A binder for this site on YktA, a UPF0223 protein from Bacillus subtilis, has to solve two chemical problems at once. It must cover a helical surface of aliphatic and aromatic side chains, and it must accommodate the nearby carboxylates and amides, which are costly to strip of water unless they find polar partners.

Target sequence: MEYQYPMNEDWTTEEAVDVIAFFQQVELAYEKGADREELLKAYRRFKEIVPGKAEEKKLCGEFEEQSTYSPYRTVKQARESDHAKIKM

Starting nanobody: QWQLVESGGGLVQAGGSLRLSCTASGFSVGDVVMGWYRQTAGNEREWVAFILKSGATIYADSVKGRFTISRDNAKNTVYLQMNSLKPEDTAVYYCAALQFRGGGVPIYWGQGTPVTVSS

Computed backbone of the complex, before any changes:
Amino acid sequence: MEYQYPMNEDWTTEEAVDVIAFFQQVELAYEKGADREELLKAYRRFKEIVPGKAEEKKLCGEFEEQSTYSPYRTVKQARESDHAKIKM
Amino acid sequence: QWQLVESGGGLVQAGGSLRLSCTASGFSVGDVVMGWYRQTAGNEREWVAFILKSGATIYADSVKGRFTISRDNAKNTVYLQMNSLKPEDTAVYYCAALQFRGGGVPIYWGQGTPVTVSS
């Protein structure tokens, strides 16, 4: 039940806000469109906070299950697009 | 003005449950990211859970599987259902609204509601 050495496993307040900022950009991309540079910046910060592939996949999967919005597809489109605005 | 009022805190035995409520005024809870934070004596506030505009939820690992954040837009209220409570959950719990815009993310806080979990 108890974490092995778990005292600092949770995100700081700043880190949690930055994770949420990334998911807000994904929501925006599906709704009204997101600025490409801001979305990619938020994603880069998200990856600093969640560097492990397994944890990113789990967190983004849980978000997609609940929202129907795909962080993976959104980031992929932002990377591949020439447009300043990403609209999913 | 944006205001948040928490309620539902109290004393409960380990293994028990509590439901916290947070009623907002000045804005709709469905239009912003809402969350719960907690603070123990001598420590900084730590996040517990968020609910996003889409309804998606994110939890701190320490509470995942035990706590559930939800909202009722008609009552303009956000809830934190806390199950399987442990003494380390003892804290003052704060409702928060995160306003994403304008070159920052201002956080609006309630006054807090204390929760004590006895062993």

All structures and binding outcomes here are computed predictions, not measurements. Residues are numbered sequentially along each chain, not by an antibody scheme. Every substitution is made in the binder, and each trial starts from and is compared with the best design so far.

Trial 1. Thr57 in CDR2 hydrogen-bonds to target Gln66, and Leu98 in CDR3 grazes target Val17. What would you expect p.Thr57His with p.Leu98Tyr to do to binding?

Result: Probably weaken it, so neither is kept. Tyr98 reaches target Val17 and Ile20, but His57 retains only its side-chain bond to Gln66. The pose shifts and framework hydrogen bonds to target Trp11 and Thr13 disappear, perhaps the price of fitting larger side chains.

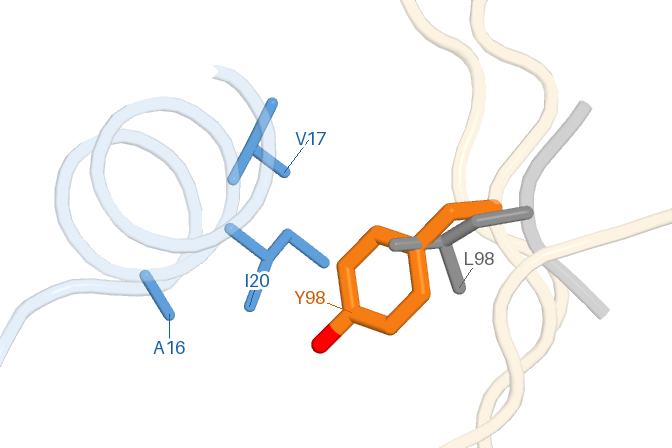
The p.Leu98Tyr substitution, with the old side chain gray, the new one orange, and target Ala16, Val17 and Ile20 blue. In every panel, a dashed line is a polar contact in that particular model; the description keeps to bonds found in a majority of the models.

Trial 2. In CDR2, Phe50 rests on target Ala16 and Ile20, and Gly55 brushes Gln66; Val105 in CDR3 meets target Val17. How does binding shift, if at all, with p.Phe50Val, p.Gly55Leu and p.Val105Arg?

Result: Predicted binding shifts far downward, with no reliable pose, and the set is dropped. Placing a charge beside a nonpolar patch may contribute, but the three effects cannot be separated.

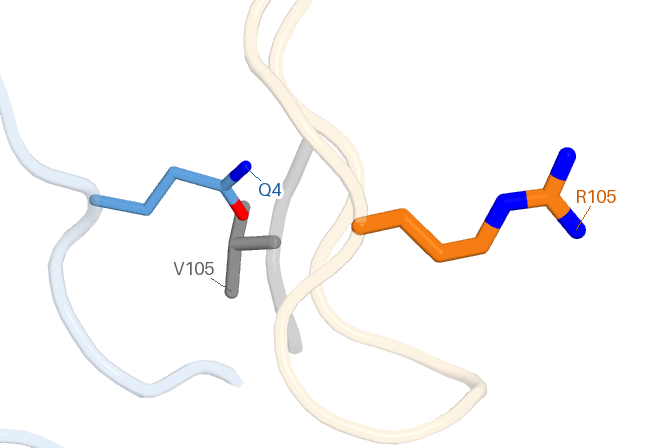
The p.Val105Arg substitution with target Gln4, the old binder laid onto the new pose.

Trial 3. Val33 in CDR1 lies against target Ile20 and Gln24, while Ile107 in CDR3 skims target Thr13 and Val17. What is the expected effect of p.Val33Thr with p.Ile107His?

Result: Expected to diminish binding greatly. No dependable pose emerges, and the starting design stays. Both substitutions add polarity near hydrophobic target residues, a plausible cost.

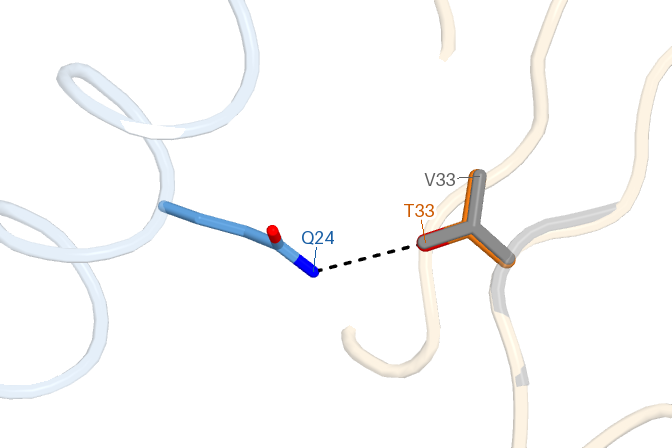
The p.Val33Thr substitution with target Gln24, the old binder laid onto the new pose.

Trial 4. Binder Val33 and Ile107 still have those contacts. What would you expect from p.Val33Asn with p.Ile107Thr?

Result: Probably much weaker binding, again without a trustworthy pose, and the pair is discarded. The two trials suggest that at least one of these positions needs a nonpolar side chain.

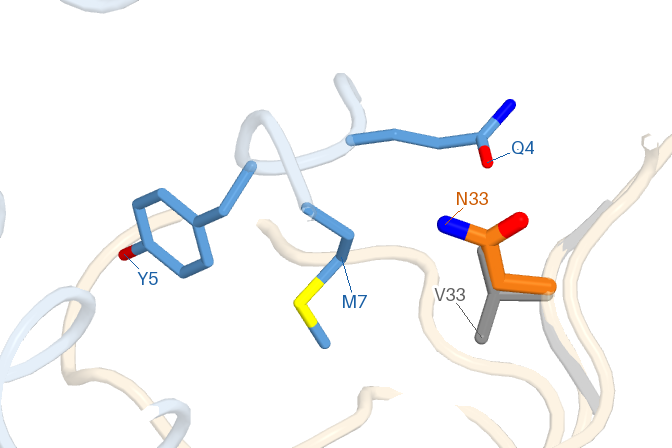
The p.Val33Asn substitution with target Gln4, Tyr5 and Met7, the old binder laid onto the new pose.

Trial 5. Ser28 in CDR1 has no lasting contact with the target. How does binding shift, if at all, with p.Ser28Thr?

Result: It is predicted to shift downward, so serine stays. Thr28 also makes no steady contact, yet the framework loses hydrogen bonds to target Trp11 and Thr13. Local contacts do not explain this outcome.

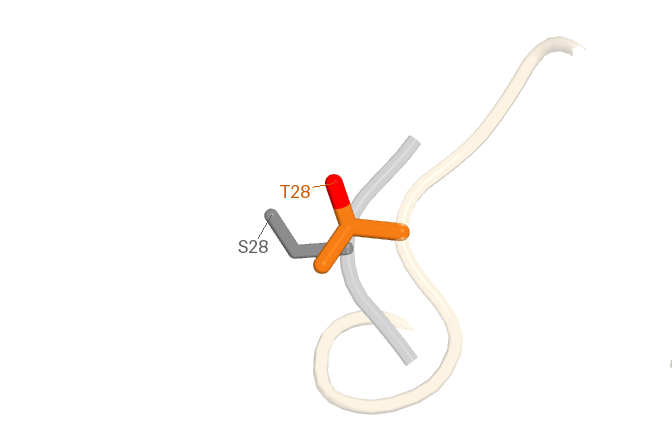
The p.Ser28Thr substitution, with no target residue close enough to draw.

Trial 6. In CDR2, Ser54 bonds to target Glu27 through both backbone and side chain and touches Ser67; Ile58 sits against target Trp11, Ile20 and Phe23. What is the expected effect of p.Ser54Tyr with p.Ile58Met?

Result: Expected to enhance binding, and both are carried forward. Tyr54 gives up the side-chain bond but lies along target Glu27, Glu31 and Lys32. Met58 exchanges target Trp11 for Phe63. The broader ring or the more flexible methionine could account for the gain.

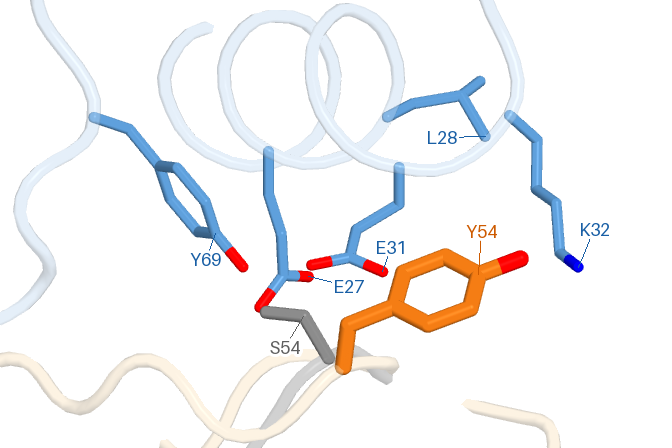
The p.Ser54Tyr substitution with target Glu27, Glu31 and Lys32, the old binder laid onto the new pose.

Trial 7. Binder Tyr54 and Met58 make the contacts just described, and Ile107 now rests on target Val17. What would you expect p.Tyr54Ser, p.Met58Phe and p.Ile107Glu to do?

Result: Probably weaken binding severely. The binder cannot be placed with confidence, and none is kept. A carboxylate against target Val17 is a reasonable suspect, though it is not tested alone.

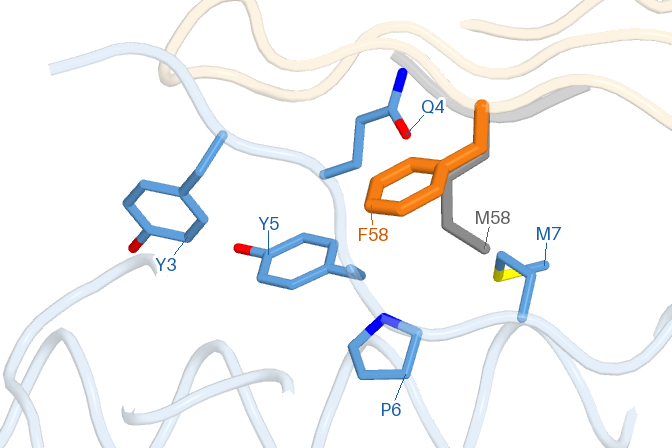
The p.Met58Phe substitution with target Tyr3 through Met7, the old binder laid onto the new pose.

Trial 8. The backbone of Lys53 in CDR2 bonds to target Glu27, and Met58 contacts target Ile20, Phe23 and Phe63. How does binding shift with p.Lys53Arg and p.Met58Phe?

Result: Computed binding shifts far downward, and both are dropped. Phe58 keeps the same three partners, while Arg53 approaches the like charge of target Lys32. Binder Leu52 loses target Phe63, hinting that the rigid ring disturbs its neighbours.

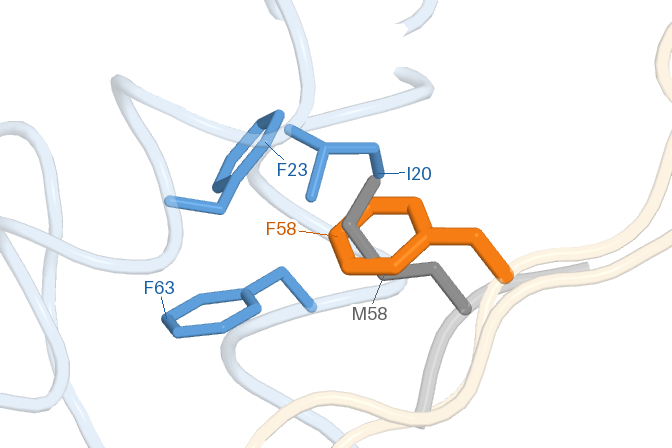
The p.Met58Phe substitution with target Ile20, Phe23 and Phe63.

Trial 9. Binder Lys53 has its backbone bond to target Glu27, whereas Arg101 in CDR3 has no consistent partner. What is the expected effect of p.Lys53Arg with p.Arg101Ser?

Result: Expected to diminish binding slightly, so neither is retained. Arg53 keeps the backbone bond and adds a hydrogen bond to target Gln24, and Ser101 remains unengaged. These contacts offer no clear reason for the small loss.

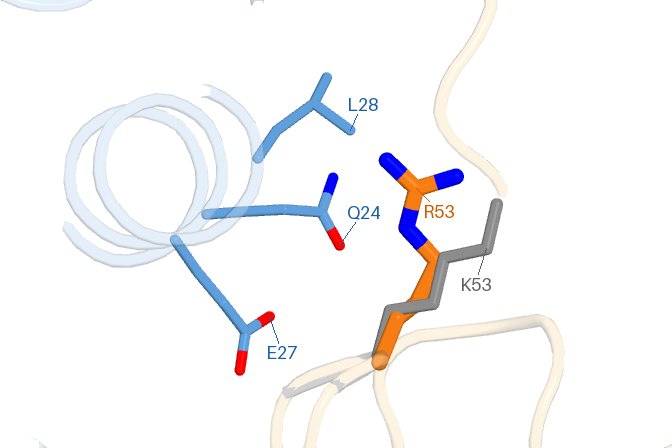
The p.Lys53Arg substitution with target Gln24, Glu27 and Leu28.

Trial 10. Binder Met58 nestles against target Ile20, Phe23 and Phe63. What would you expect p.Met58Phe alone to do?

Result: Probably weaken binding greatly, so methionine stays. The ring touches the same residues, but binder Leu52 loses target Phe63, and hydrogen bonds to target Thr13 and Glu27 vanish. In this background phenylalanine seems to fit at its neighbours' expense, which could also explain trial 8.

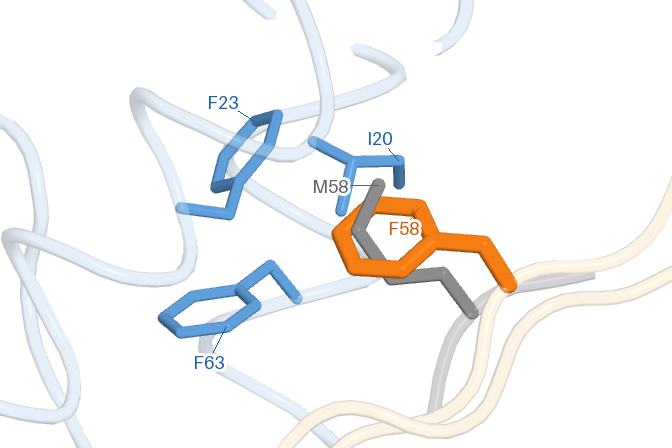
The p.Met58Phe substitution beside target Ile20, Phe23 and Phe63.

Trial 11. Leu98 in CDR3 leans on target Val17. How does binding shift, if at all, with p.Leu98Asn?

Result: It is predicted to fall sharply, leaving no credible pose, and leucine stays. An amide is probably a poor cover for valine, since it gives up water without gaining a hydrogen bond.

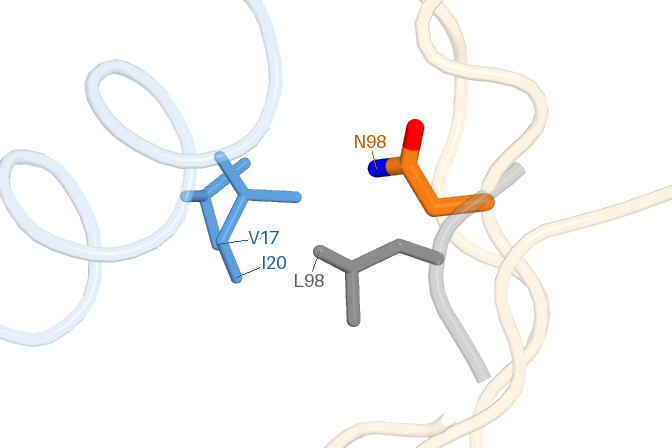
The p.Leu98Asn substitution with target Val17 and Ile20.

Trial 12. Binder Lys53 and Tyr54 both make backbone bonds to target Glu27, with the tyrosine also covering Glu31 and Lys32. Pro106 in CDR3 has no steady contact. What is the expected effect of p.Lys53Arg, p.Tyr54Ser and p.Pro106Val?

Result: Expected to enhance binding, and all three enter the best design so far. Arg53 forms a salt bridge with target Glu31, and Ser54 regains its side-chain bond to Glu27. Better pairing with these carboxylates may be the reason, although Val106, still without a partner, could act through loop shape.

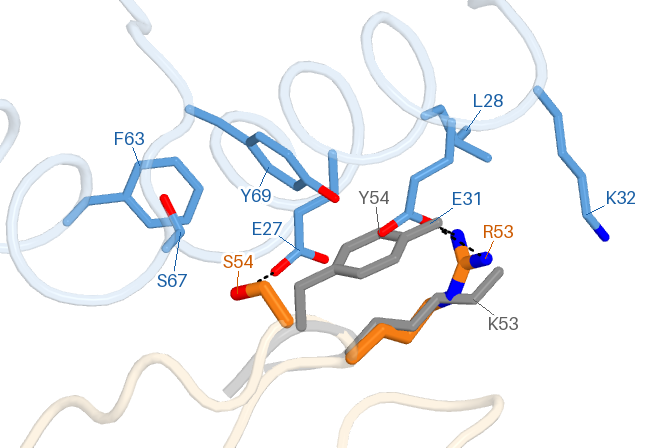
The p.Tyr54Ser and p.Lys53Arg substitutions with target Glu27, Glu31 and Ser67, the old binder laid onto the new pose.

Trial 13. Binder Arg53 pairs with target Glu31. What would you expect p.Arg53Lys to do?

Result: Probably weaken binding slightly, so arginine stays. Lysine preserves the salt bridge but comes close to target Lys32, and mild repulsion may explain the difference.

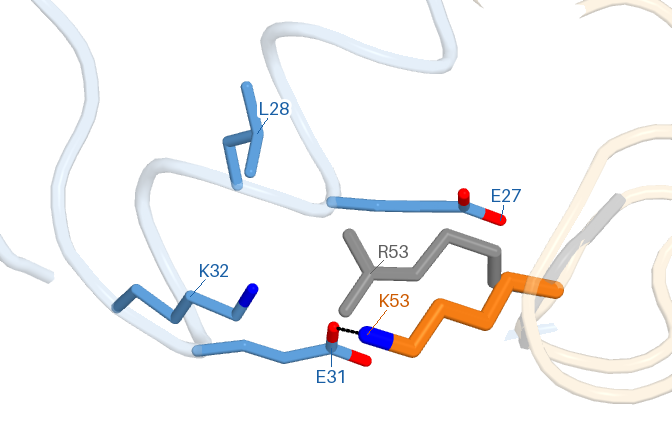
The p.Arg53Lys substitution with target Glu27, Glu31 and Lys32.

Trial 14. Binder Phe50 covers target Ala16 and Ile20. How does binding shift, if at all, with p.Phe50Asn?

Result: Modelled binding shifts upward, and Asn50 is carried forward. It touches only target Ile20, so local packing does not explain the gain. The smaller residue may let the binder settle differently, as the backbones of Arg53 and Ser62 gain bonds to target Glu27 and Asp10, respectively.

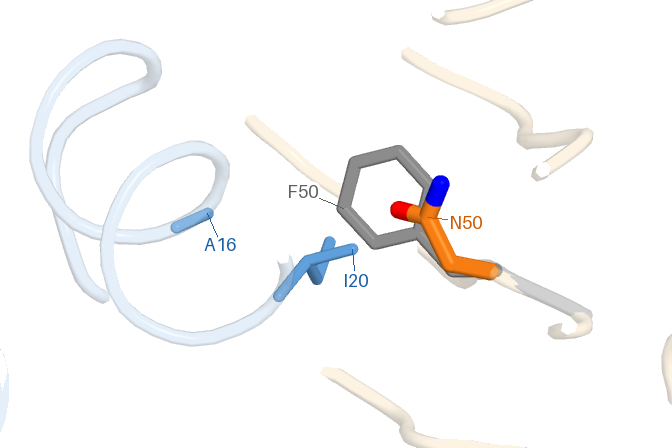
The p.Phe50Asn substitution with target Ala16 and Ile20.

Trial 15. Binder Arg53 now has both a backbone bond to target Glu27 and its bridge to Glu31. What is the expected effect of p.Arg53Lys here?

Result: Expected to have essentially no effect, and arginine remains. Lys53 loses the backbone bond but keeps the bridge, this time without approaching target Lys32. Either cation appears to serve in this setting.

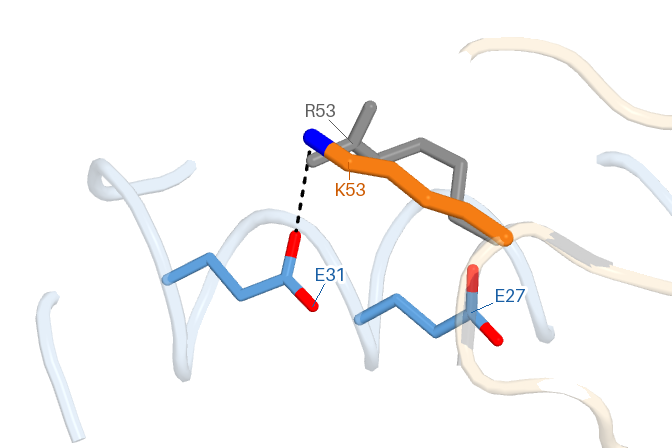
The p.Arg53Lys substitution with target Glu27 and Glu31.

Trial 16. Ala56 in CDR2 touches target Phe63 and Gln66, and Phe100 in CDR3 spans target Ile20, Ala21 and Gln24. What would you expect from p.Ala56Trp with p.Phe100Gln?

Result: Probably far weaker binding, and both are dropped. Trp56 adds contacts with target Phe23 and Glu62, while Gln100 hydrogen-bonds to target Gln24 but leaves Ile20 and Ala21. Binder Ser54 also loses its packing. Lost hydrophobic cover, crowding by tryptophan, or both may outweigh the additions.

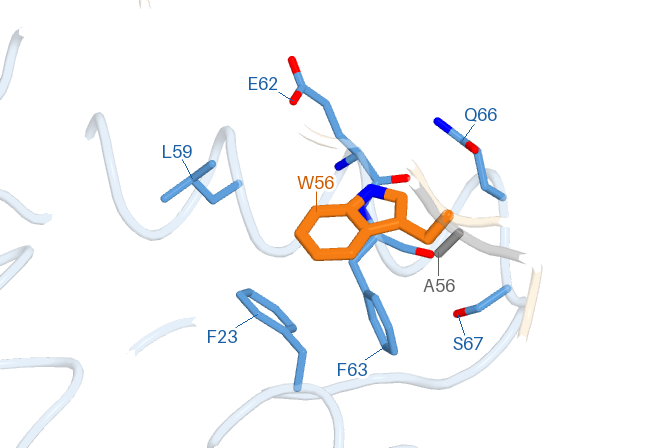
The p.Ala56Trp substitution with target Phe23, Glu62, Phe63 and Gln66.

Trial 17. Binder Asn50 touches target Ile20, and Met58 now contacts target Trp11 and Phe23. How does binding shift with p.Asn50Phe and p.Met58Phe?

Result: Predicted binding shifts slightly upward, and both are kept. Phe50 recovers target Ala16, and Phe58 reaches target Trp11, Ile20, Phe23 and Phe63 together. This binder differs from that of trial 10 only at positions 53, 54 and 106, which suggests that those residues govern whether the ring at 58 can seat well.

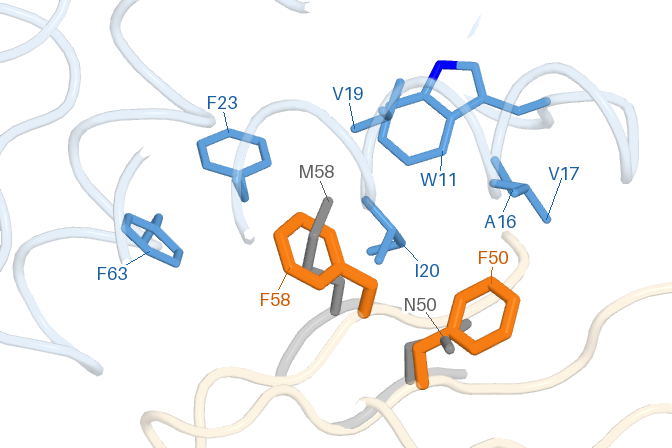
The p.Met58Phe and p.Asn50Phe substitutions with target Trp11, Ala16, Ile20, Phe23 and Phe63.

Trial 18. Binder Phe50 lies on target Ala16 and Ile20, and Ser54 bonds to target Glu27 through backbone and hydroxyl. What is the expected effect of p.Phe50Leu with p.Ser54Thr?

Result: Expected to diminish binding greatly, so neither is adopted. Leu50 loses target Ala16, and Thr54 gains target Tyr69 but forfeits the backbone bond to Glu27. Binder Phe58 also leaves target Trp11. Either substitution may unseat CDR2.

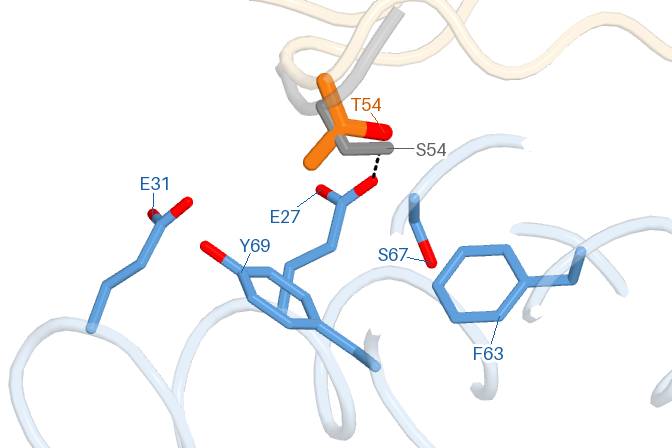
The p.Ser54Thr substitution with target Glu27, Ser67 and Tyr69.

The best design overall comes from trial 17 and is predicted to bind far better than the start, with a confidently modelled interface. Its net substitutions are p.Lys53Arg, p.Ile58Phe and p.Pro106Val.

Final sequence: QWQLVESGGGLVQAGGSLRLSCTASGFSVGDVVMGWYRQTAGNEREWVAFILRSGATFYADSVKGRFTISRDNAKNTVYLQMNSLKPEDTAVYYCAALQFRGGGVVIYWGQGTPVTVSS

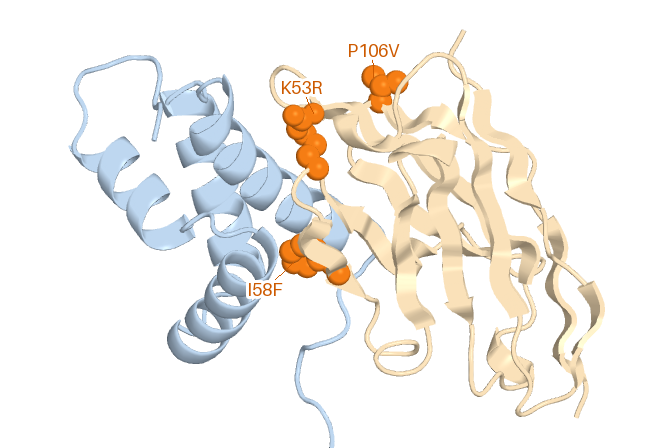
The final complex, with the target pale blue, the binder pale orange, and side chains that differ from the start as orange spheres.

The predictions favor a binder that covers the target's nonpolar surface with hydrophobic side chains: Val33, Leu52, Leu98 and Phe100 around target Val17, Ile20 and Phe23, supported by framework Tyr37 and Trp47 near target Trp11 and Thr13. Position 58 takes a hydrophobic residue whose best shape depends on context, with phenylalanine favored alongside Arg53, Ser54 and Val106 and strongly disfavored in the other backgrounds tried. Position 50 accepts phenylalanine or asparagine.

At the polar edge, they favor a cation at binder position 53 for target Glu31, serine at 54 for target Glu27, and threonine at 57 for target Gln66. They argue against asparagine at 98 and, on the less certain evidence of combined substitutions, against polar or charged residues at 33, 100, 105 and 107, branched aliphatic residues at 50, and a bulky side chain at 56.